# Mutating a nanobody against an Enterococcus faecalis thioredoxin family protein

The target was a thioredoxin family protein from Enterococcus faecalis, possibly a single domain of it.

Target sequence: MNTFTETNLDTALANTEQPKIIYFSKEGCPDCDKMNQFLTENETMLTYPVQKIELTKEKNQTKLIQLLSQHNIKTVPSFLLIKNQKRQKVELKKTKNSIQFLRLNQD

Starting nanobody, numbered sequentially along the chain: QVQLQESGGGLVQAGGSLRLSCAASGSISSINVMGWYRQAPGKQRELVAVILSFFDYAADSVKGRFTISRDNAKNTVYLQMDSLRPEDTAVYYCNALKGSYGLQNYWGQGTQVTVSS

Co-folded model of the target and the binder:
Amino acid sequence: MNTFTETNLDTALANTEQPKIIYFSKEGCPDCDKMNQFLTENETMLTYPVQKIELTKEKNQTKLIQLLSQHNIKTVPSFLLIKNQKRQKVELKKTKNSIQFLRLNQD
Amino acid sequence: QVQLQESGGGLVQAGGSLRLSCAASGSISSINVMGWYRQAPGKQRELVAVILSFFDYAADSVKGRFTISRDNAKNTVYLQMDSLRPEDTAVYYCNALKGSYGLQNYWGQGTQVTVSS
């Protein structure tokens, strides 16, 4: 079962043997509030586990800002897929029956 | 390739204020993150505040007293330090992160802030 949970950055980056989504969210962001509610209400439709990092609560801010910069994360909400030891920015897309995460780059 | 020039440090009485500035020059077009760190004698360098286009953060020890801001036209980041305490005494370093892969860290030379009781 794929779950939507909040966690810290060190935990989210550990145990990457199975694919997962790291979701960056910020309190005081209306689009993040809508996304949080949407993910909570549609947890059973997730195609990967989703681990939320709340930017304002993260204790390891140095590691956080390095990760955001490395992946050119310039907005929230944003999603990073960890799969096969690779990290890739992805976009959430809801279909009728599932929540999918699609690569942003088609180059 | 990125040069960071700090200014605004000095000696101040407890309860006083200082404003630090850090101007970035050189190959600055892909700088994603700018911020301030500090290192007190005998301590590790620690994050004070950081600013991105969509997010800013101040460490719990300075939250409510220090404010980070950015002037994109001048490529300058500021740290407004209010209600200063002796424990804020440190060398303050400007930091910039550039690039997506192979993340590049740039540091200023540091500016001394001394808060007397």

No experiment stands behind the structures or binding outcomes described here; all are computed predictions.

## CDR2 and the helical face

The first variant tried glycine in place of Leu52 and isoleucine in place of Tyr57, both in the binder's CDR2, and predicted binding dropped sharply. In the starting design, which served as the initial baseline, Leu52 rested on the target's Leu68 and Tyr57 on its Gln61, both helical residues. The variant could not be placed reliably on the target. Losing a hydrophobic side chain and an aromatic ring may have removed too much support, though their separate costs were unknown.

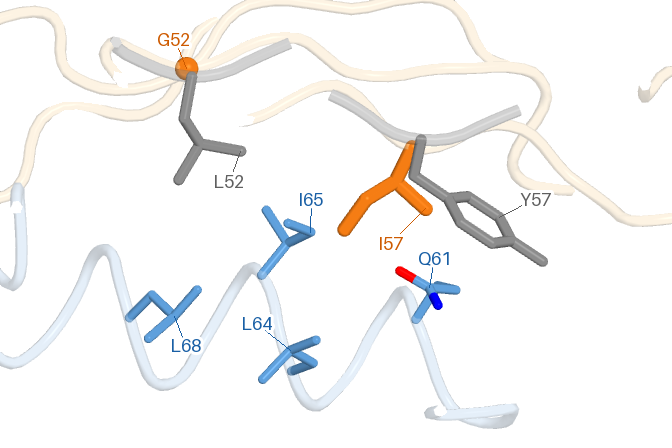
Glycine in place of Leu52 and isoleucine in place of Tyr57 near target Gln61, Ile65 and Leu68, with old side chains gray, new ones orange and target residues blue. The close-ups each come from a single predicted structure, whose polar contacts are dashed; the description keeps to bonds found in a majority of the models.

The variant with glycine in place of Val50, also in CDR2, was predicted to perform worse than the baseline. Valine had lain against the target's Ile65, and without it the complex again had no dependable pose. Glycine has no side chain to cover a hydrophobic neighbor and makes the backbone more flexible; either effect could have contributed.

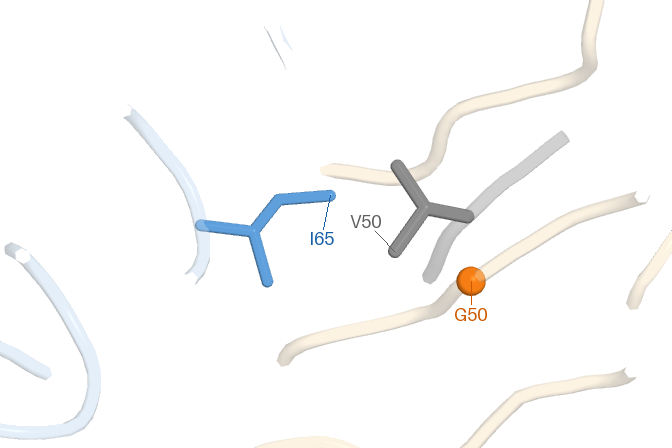
Glycine in place of Val50, beside target Ile65.

## The target's loops and the edge of CDR3

The binder was altered with valine in place of Phe54 in CDR2 and glutamine in place of Leu103 in CDR3, and its modelled grip loosened. Phe54 had nestled among the target's Leu55 and its loop residues Ile73, Lys74, Thr75 and Val76. Valine kept the backbone hydrogen bond to target Lys26 but reached only Lys74 and Thr75. Gln103 still met target Gln66 and Gln70, as leucine had, and a new backbone hydrogen bond joined binder Ser100 to Gln70. The lost hydrophobic contacts at position 54 were the likelier cause, although the mutations were not separated.

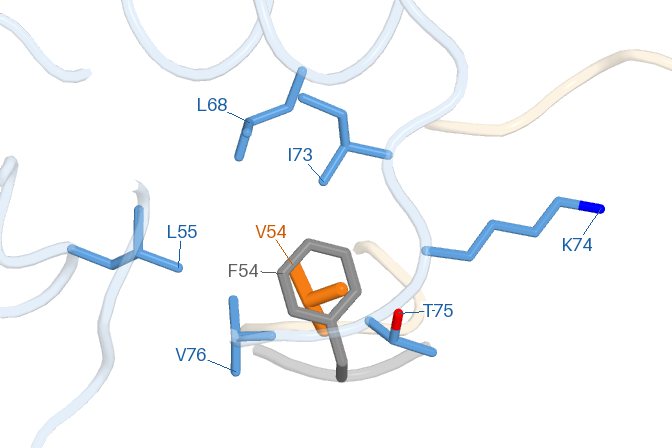
Valine in place of Phe54, with target Leu55, Leu68 and Ile73 to Val76.

Aspartate in place of Asn105, compared with the baseline, came out about equivalent in the prediction. Neither side chain held a lasting contact with the target, so this CDR3 position apparently lay far enough out to tolerate a negative charge.

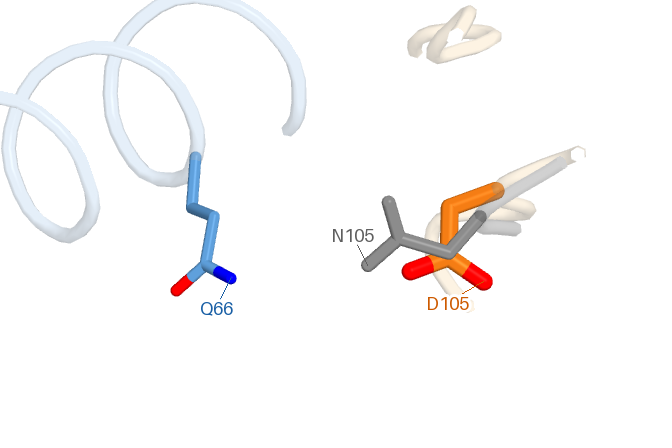
Aspartate in place of Asn105, with target Gln66.

## Around Ile65 and Gln61

Alanine in place of Val33, in CDR1, was worth a look because it improved predicted binding. Valine had pressed on the target's Ile65, whereas alanine only grazed it. Meanwhile, the binder's Leu52 gained contact with Ile65, and its Phe54 with target Leu68. The smaller side chain probably let CDR2 settle closer to the helix, showing how giving up one contact can make room for others. This variant became the baseline.

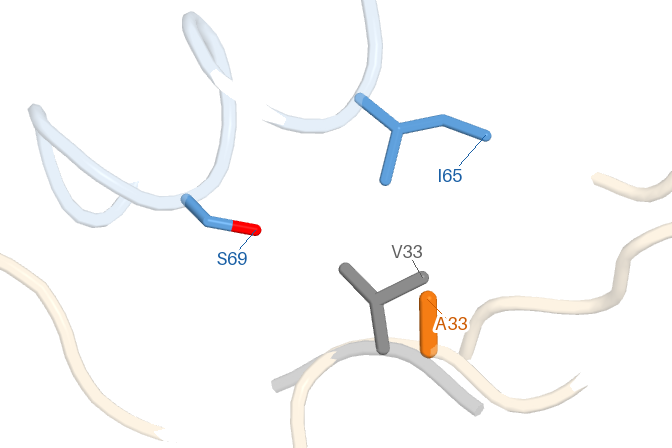
Alanine in place of Val33, beside target Ile65 and Ser69.

The binder bearing tyrosine in place of Phe55 in CDR2 and aspartate in place of Ser100 in CDR3 was expected to stick better than the baseline. In that baseline, Phe55 leaned on the target's Leu55. Tyrosine also lay against target Lys26 and Gln61, and formed hydrogen bonds to Gln61 and the backbone of Leu55. A ring carrying a hydroxyl suits such a partly polar surface.

Ser100 had skimmed target Ser69, Gln70 and Asn72, while aspartate made no persistent contact. Elsewhere, binder Asn32 gained a hydrogen bond to Asn72, and binder Leu52 and Leu97 picked up target Leu68 and Ser69, respectively. Tyrosine offered the more direct explanation, but was never tested alone. Both mutations were carried forward.

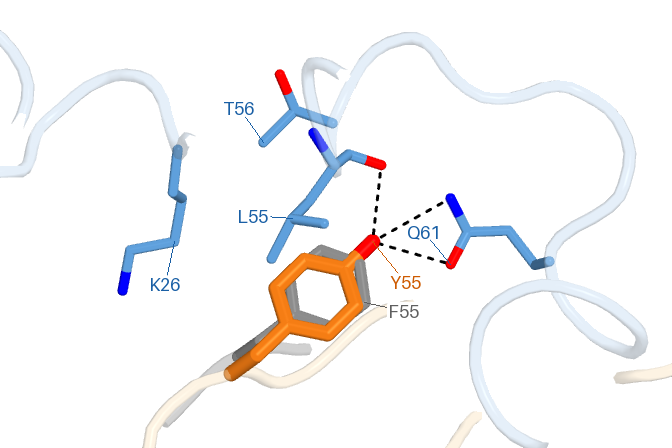
Tyrosine in place of Phe55, with target Lys26, Leu55, Thr56 and Gln61.

The next variant tried glutamine in place of Ser53 and leucine in place of Tyr55, and binding fell steeply in the model. CDR2 position 53 only brushed the target's Lys74, before and after. Leucine kept contact with target Leu55 but gave up Lys26, Gln61 and the tyrosine's hydrogen bonds. The binder's framework also let go: Tyr37 lost its hydrogen bond to target Thr62, and Leu47 left Gln61. This suggested that hydrophobicity alone was insufficient at position 55, though Gln53 may have shared the blame.

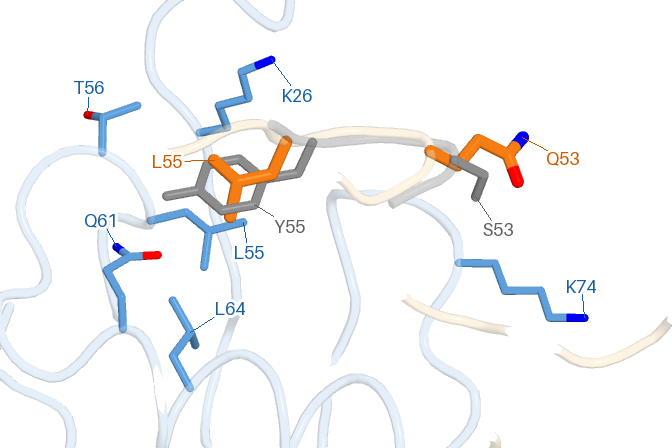
Leucine in place of Tyr55 and glutamine in place of Ser53, with target Lys26, Leu55, Gln61 and Lys74.

The variant with tyrosine in place of Ala33 performed far worse than the baseline in the prediction. Alanine had sat at the fringe of the target's Ile65 and Ser69. Tyrosine pressed on Ile65, and binder Asn32 gained a hydrogen bond to the Ser69 backbone, but binder Tyr55 lost target Lys26. With alanine ahead of both valine and tyrosine, bulk here seemed to interfere with the seating of CDR2.

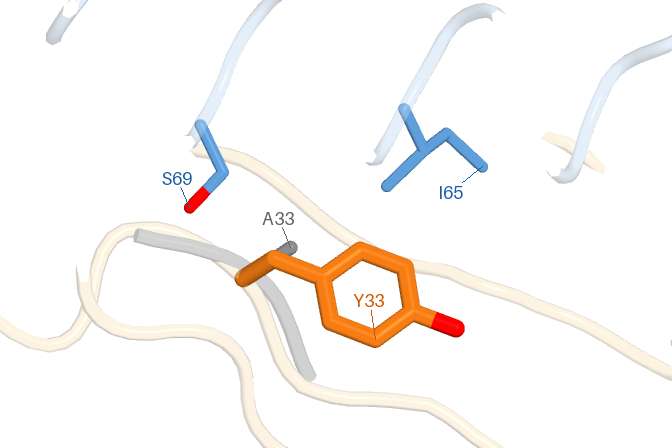
Tyrosine in place of Ala33, beside target Ile65 and Ser69.

## Side chains along the helix

The binder was altered with serine in place of Leu103, which loosened its predicted hold. Leucine had lain across the target's Gln66 and Gln70; serine scarcely reached them or Ser69. New hydrogen bonds from binder Asn32 to Ser69 evidently did not compensate. Even polar glutamines have methylene groups to pack against, and serine was probably too short to use them.

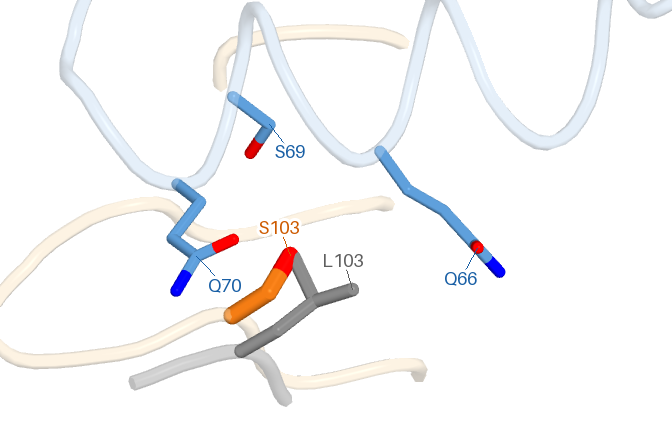
Serine in place of Leu103, with target Gln66, Ser69 and Gln70.

Isoleucine in place of Val50, set against the baseline, was computed to bind more weakly. Both residues contacted the target's Ile65, but the hydrogen bond between binder Tyr37 and target Thr62 disappeared. The extra carbon may have nudged the helix away from the framework. Since glycine had also fared worse, the space appeared to suit valine's size.

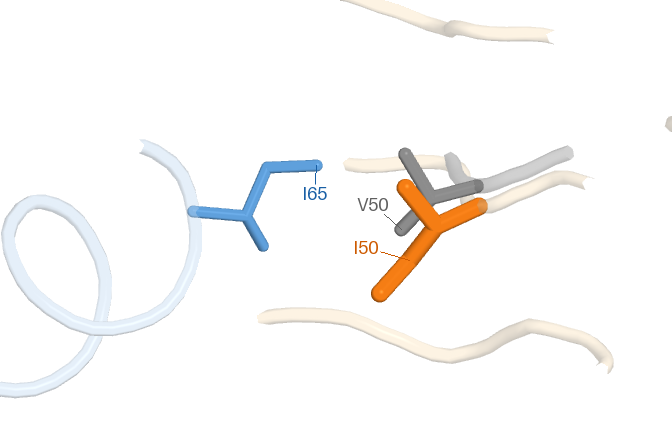
Isoleucine in place of Val50, beside target Ile65.

## Near Ser69, Gln70 and Asn72

Tryptophan in place of Leu52, with histidine in place of Gly99 in CDR3, merited attention because it severely impaired modelled binding. Tryptophan kept leucine's contacts with target Ile65 and Leu68 and added Ser69. Where glycine had hardly met target Ser69 and Gln70, histidine lay against them and hydrogen-bonded to their backbone. However, binder Phe54 lost its backbone hydrogen bond to target Lys26, and binder Leu97 lost Gln66. One or both rings may have displaced their neighbors, outweighing the local gains.

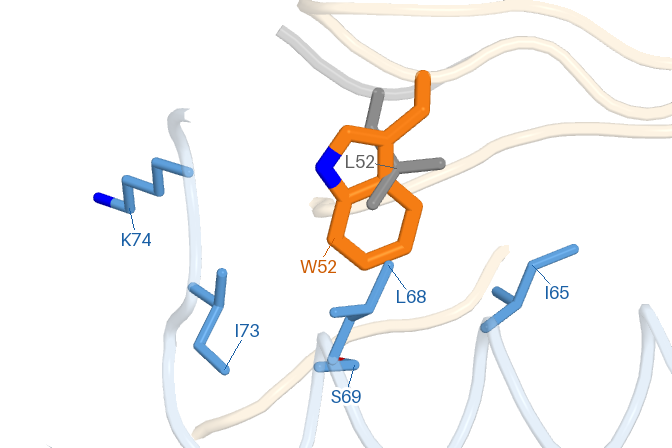
Tryptophan in place of Leu52, with target Ile65, Leu68, Ser69, Ile73 and Lys74.

The binder bearing tyrosine in place of both Ser53 and Gly99 was predicted to stick less well than the baseline. Each ring made a firmer contact than the small residue before it: Tyr53 with target Lys74, and Tyr99 with target Gln70 and Asn72. Yet binder Tyr37 lost its hydrogen bond to target Thr62. Added bulk may have tilted the binder, but which tyrosine mattered was unclear.

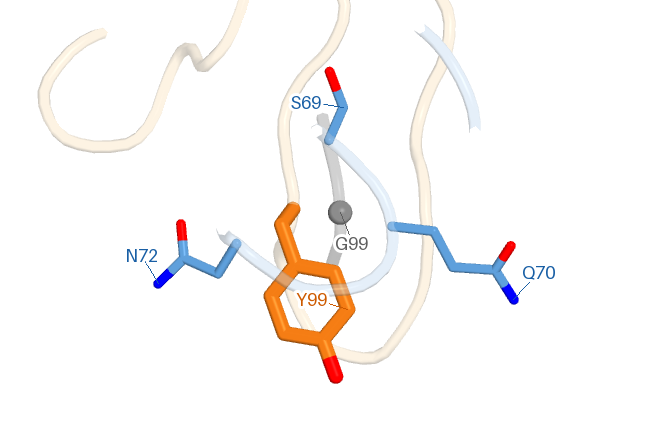
Tyrosine in place of Gly99, with target Ser69, Gln70 and Asn72.

Another variant tried lysine in place of Gly99 and glutamate in place of Asn105, and predicted binding rose. Lysine stretched along the target's Gln70 and Asn72, with no loss of contacts elsewhere. Asn105 had just grazed target Gln66, and glutamate made no stable contact. A flexible chain with a charged tip plausibly suited this polar edge. Still, Tyr99 had reached the same residues in a variant that fared worse, so those contacts alone did not explain the result, and Glu105 may have helped. Both mutations joined the baseline.

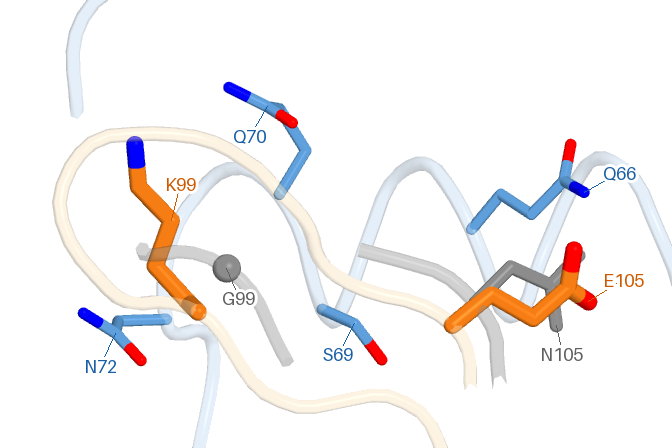
Lysine in place of Gly99 and glutamate in place of Asn105, with target Gln66, Ser69, Gln70 and Asn72.

## CDR2 and its surroundings

The variant with glutamate in place of Phe54 and methionine in place of Tyr55 performed much worse than the baseline in the model. The pose shifted, and of phenylalanine's broad set of partners, glutamate retained only target Thr75. Methionine lacked tyrosine's hydrogen bonds and lay on target Leu55, Lys74, Thr75 and Val76, ground that Phe54 had occupied. Binder Asp56 took over the backbone hydrogen bond to target Lys26, while binder Tyr37, Leu52 and Lys99 all lost contacts. The loop had apparently slid to put a hydrophobic residue where a charged one fitted poorly.

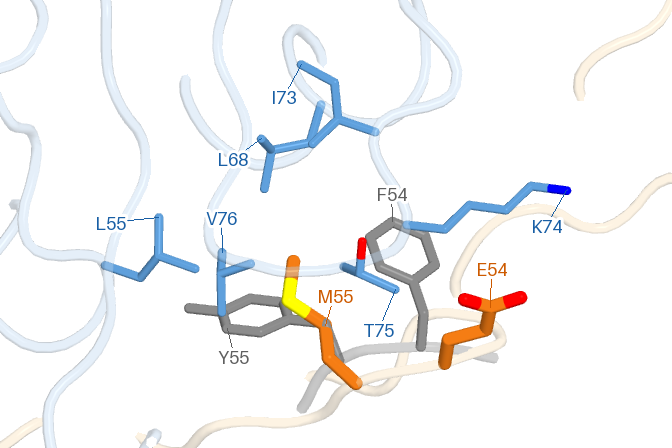
Methionine in place of Tyr55 and glutamate in place of Phe54, with the old binder laid onto the new pose beside target Leu55, Leu68 and Ile73 to Val76.

The binder was altered with threonine in place of Ile28 in CDR1 and glutamate in place of Asp56 in CDR2, leaving its expected grip much as it was. Neither position engaged the target consistently, before or after, which probably explained the tolerance. The baseline was unchanged.

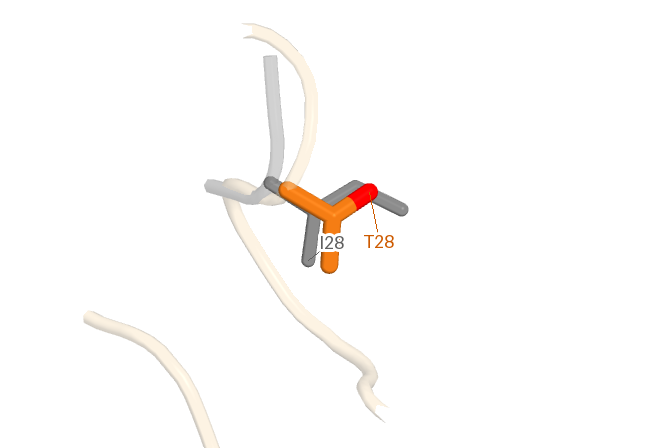
Threonine in place of Ile28, with no target residue close enough to be drawn.

Tyrosine in place of Leu52 with methionine in place of Tyr57, compared with the baseline, gave far weaker predicted binding. Tyr52 kept target Leu68, left Ile65 and reached Ser69 and Ile73, forming hydrogen bonds to the target backbone. Met57 preserved the contact with target Gln61. However, binder Phe54 lost target Leu68 and its bond to Lys26, and binder Tyr55 lost its bond to the backbone of target Leu55. As with tryptophan, a ring at position 52 seemed to unseat its neighbors, although methionine's part was unresolved.

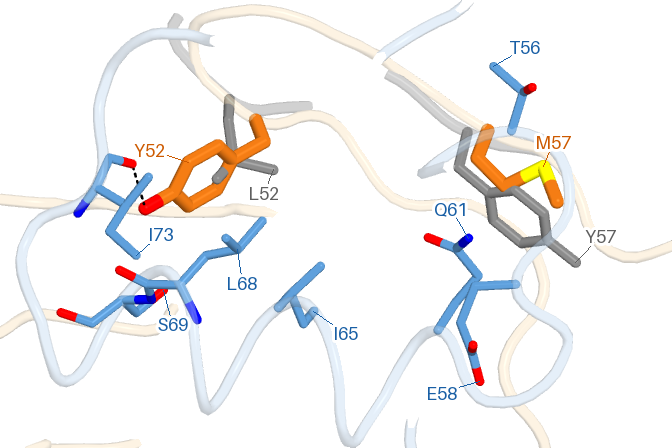
Tyrosine in place of Leu52 and methionine in place of Tyr57, with target Gln61, Ile65, Leu68, Ser69 and Ile73.

## What the target wanted from a binder

The best design carried Ala33, Tyr55, Lys99, Asp100 and Glu105. It was predicted to bind far better than the starting nanobody, with a confidently modelled interface.

Final sequence: QVQLQESGGGLVQAGGSLRLSCAASGSISSINAMGWYRQAPGKQRELVAVILSFYDYAADSVKGRFTISRDNAKNTVYLQMDSLRPEDTAVYYCNALKKDYGLQEYWGQGTQVTVSS

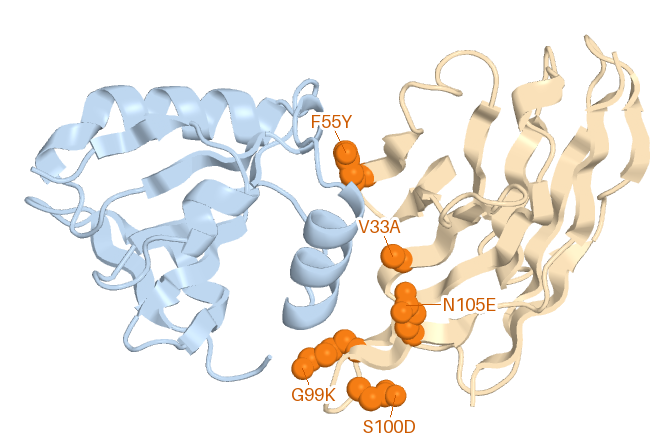
The whole final complex, with the target pale blue, the binder pale orange and side chains that differ from the start as orange spheres.

The predictions favored a closely fitted hydrophobic center: the binder's Val50 and Leu52 over the target's Ile65 and Leu68, with a small Ala33 leaving them room. Beside these, they favored binder Phe54 against target Leu55, Leu68 and Ile73 to Val76, and binder Tyr55 for both packing and hydrogen bonding around target Leu55 and Gln61. Binder Tyr57 and Leu47 also lay on Gln61.

In CDR3, the predictions favored leucine's reach at position 103, alongside Leu97 on the target helix, and a flexible lysine at 99, though its contribution was never isolated. Binder positions 28, 56 and 105 tolerated the changes tried there.

The predictions disfavored bulk at binder position 33 and either shrinking or enlarging Val50. They also went against every paired variant that replaced Leu52, removed the rings of Phe54 or Tyr55, or enlarged Ser53. New contacts did not pay off when they came at the cost of the hydrogen bonds from binder Phe54 to target Lys26 or from binder Tyr37 to target Thr62.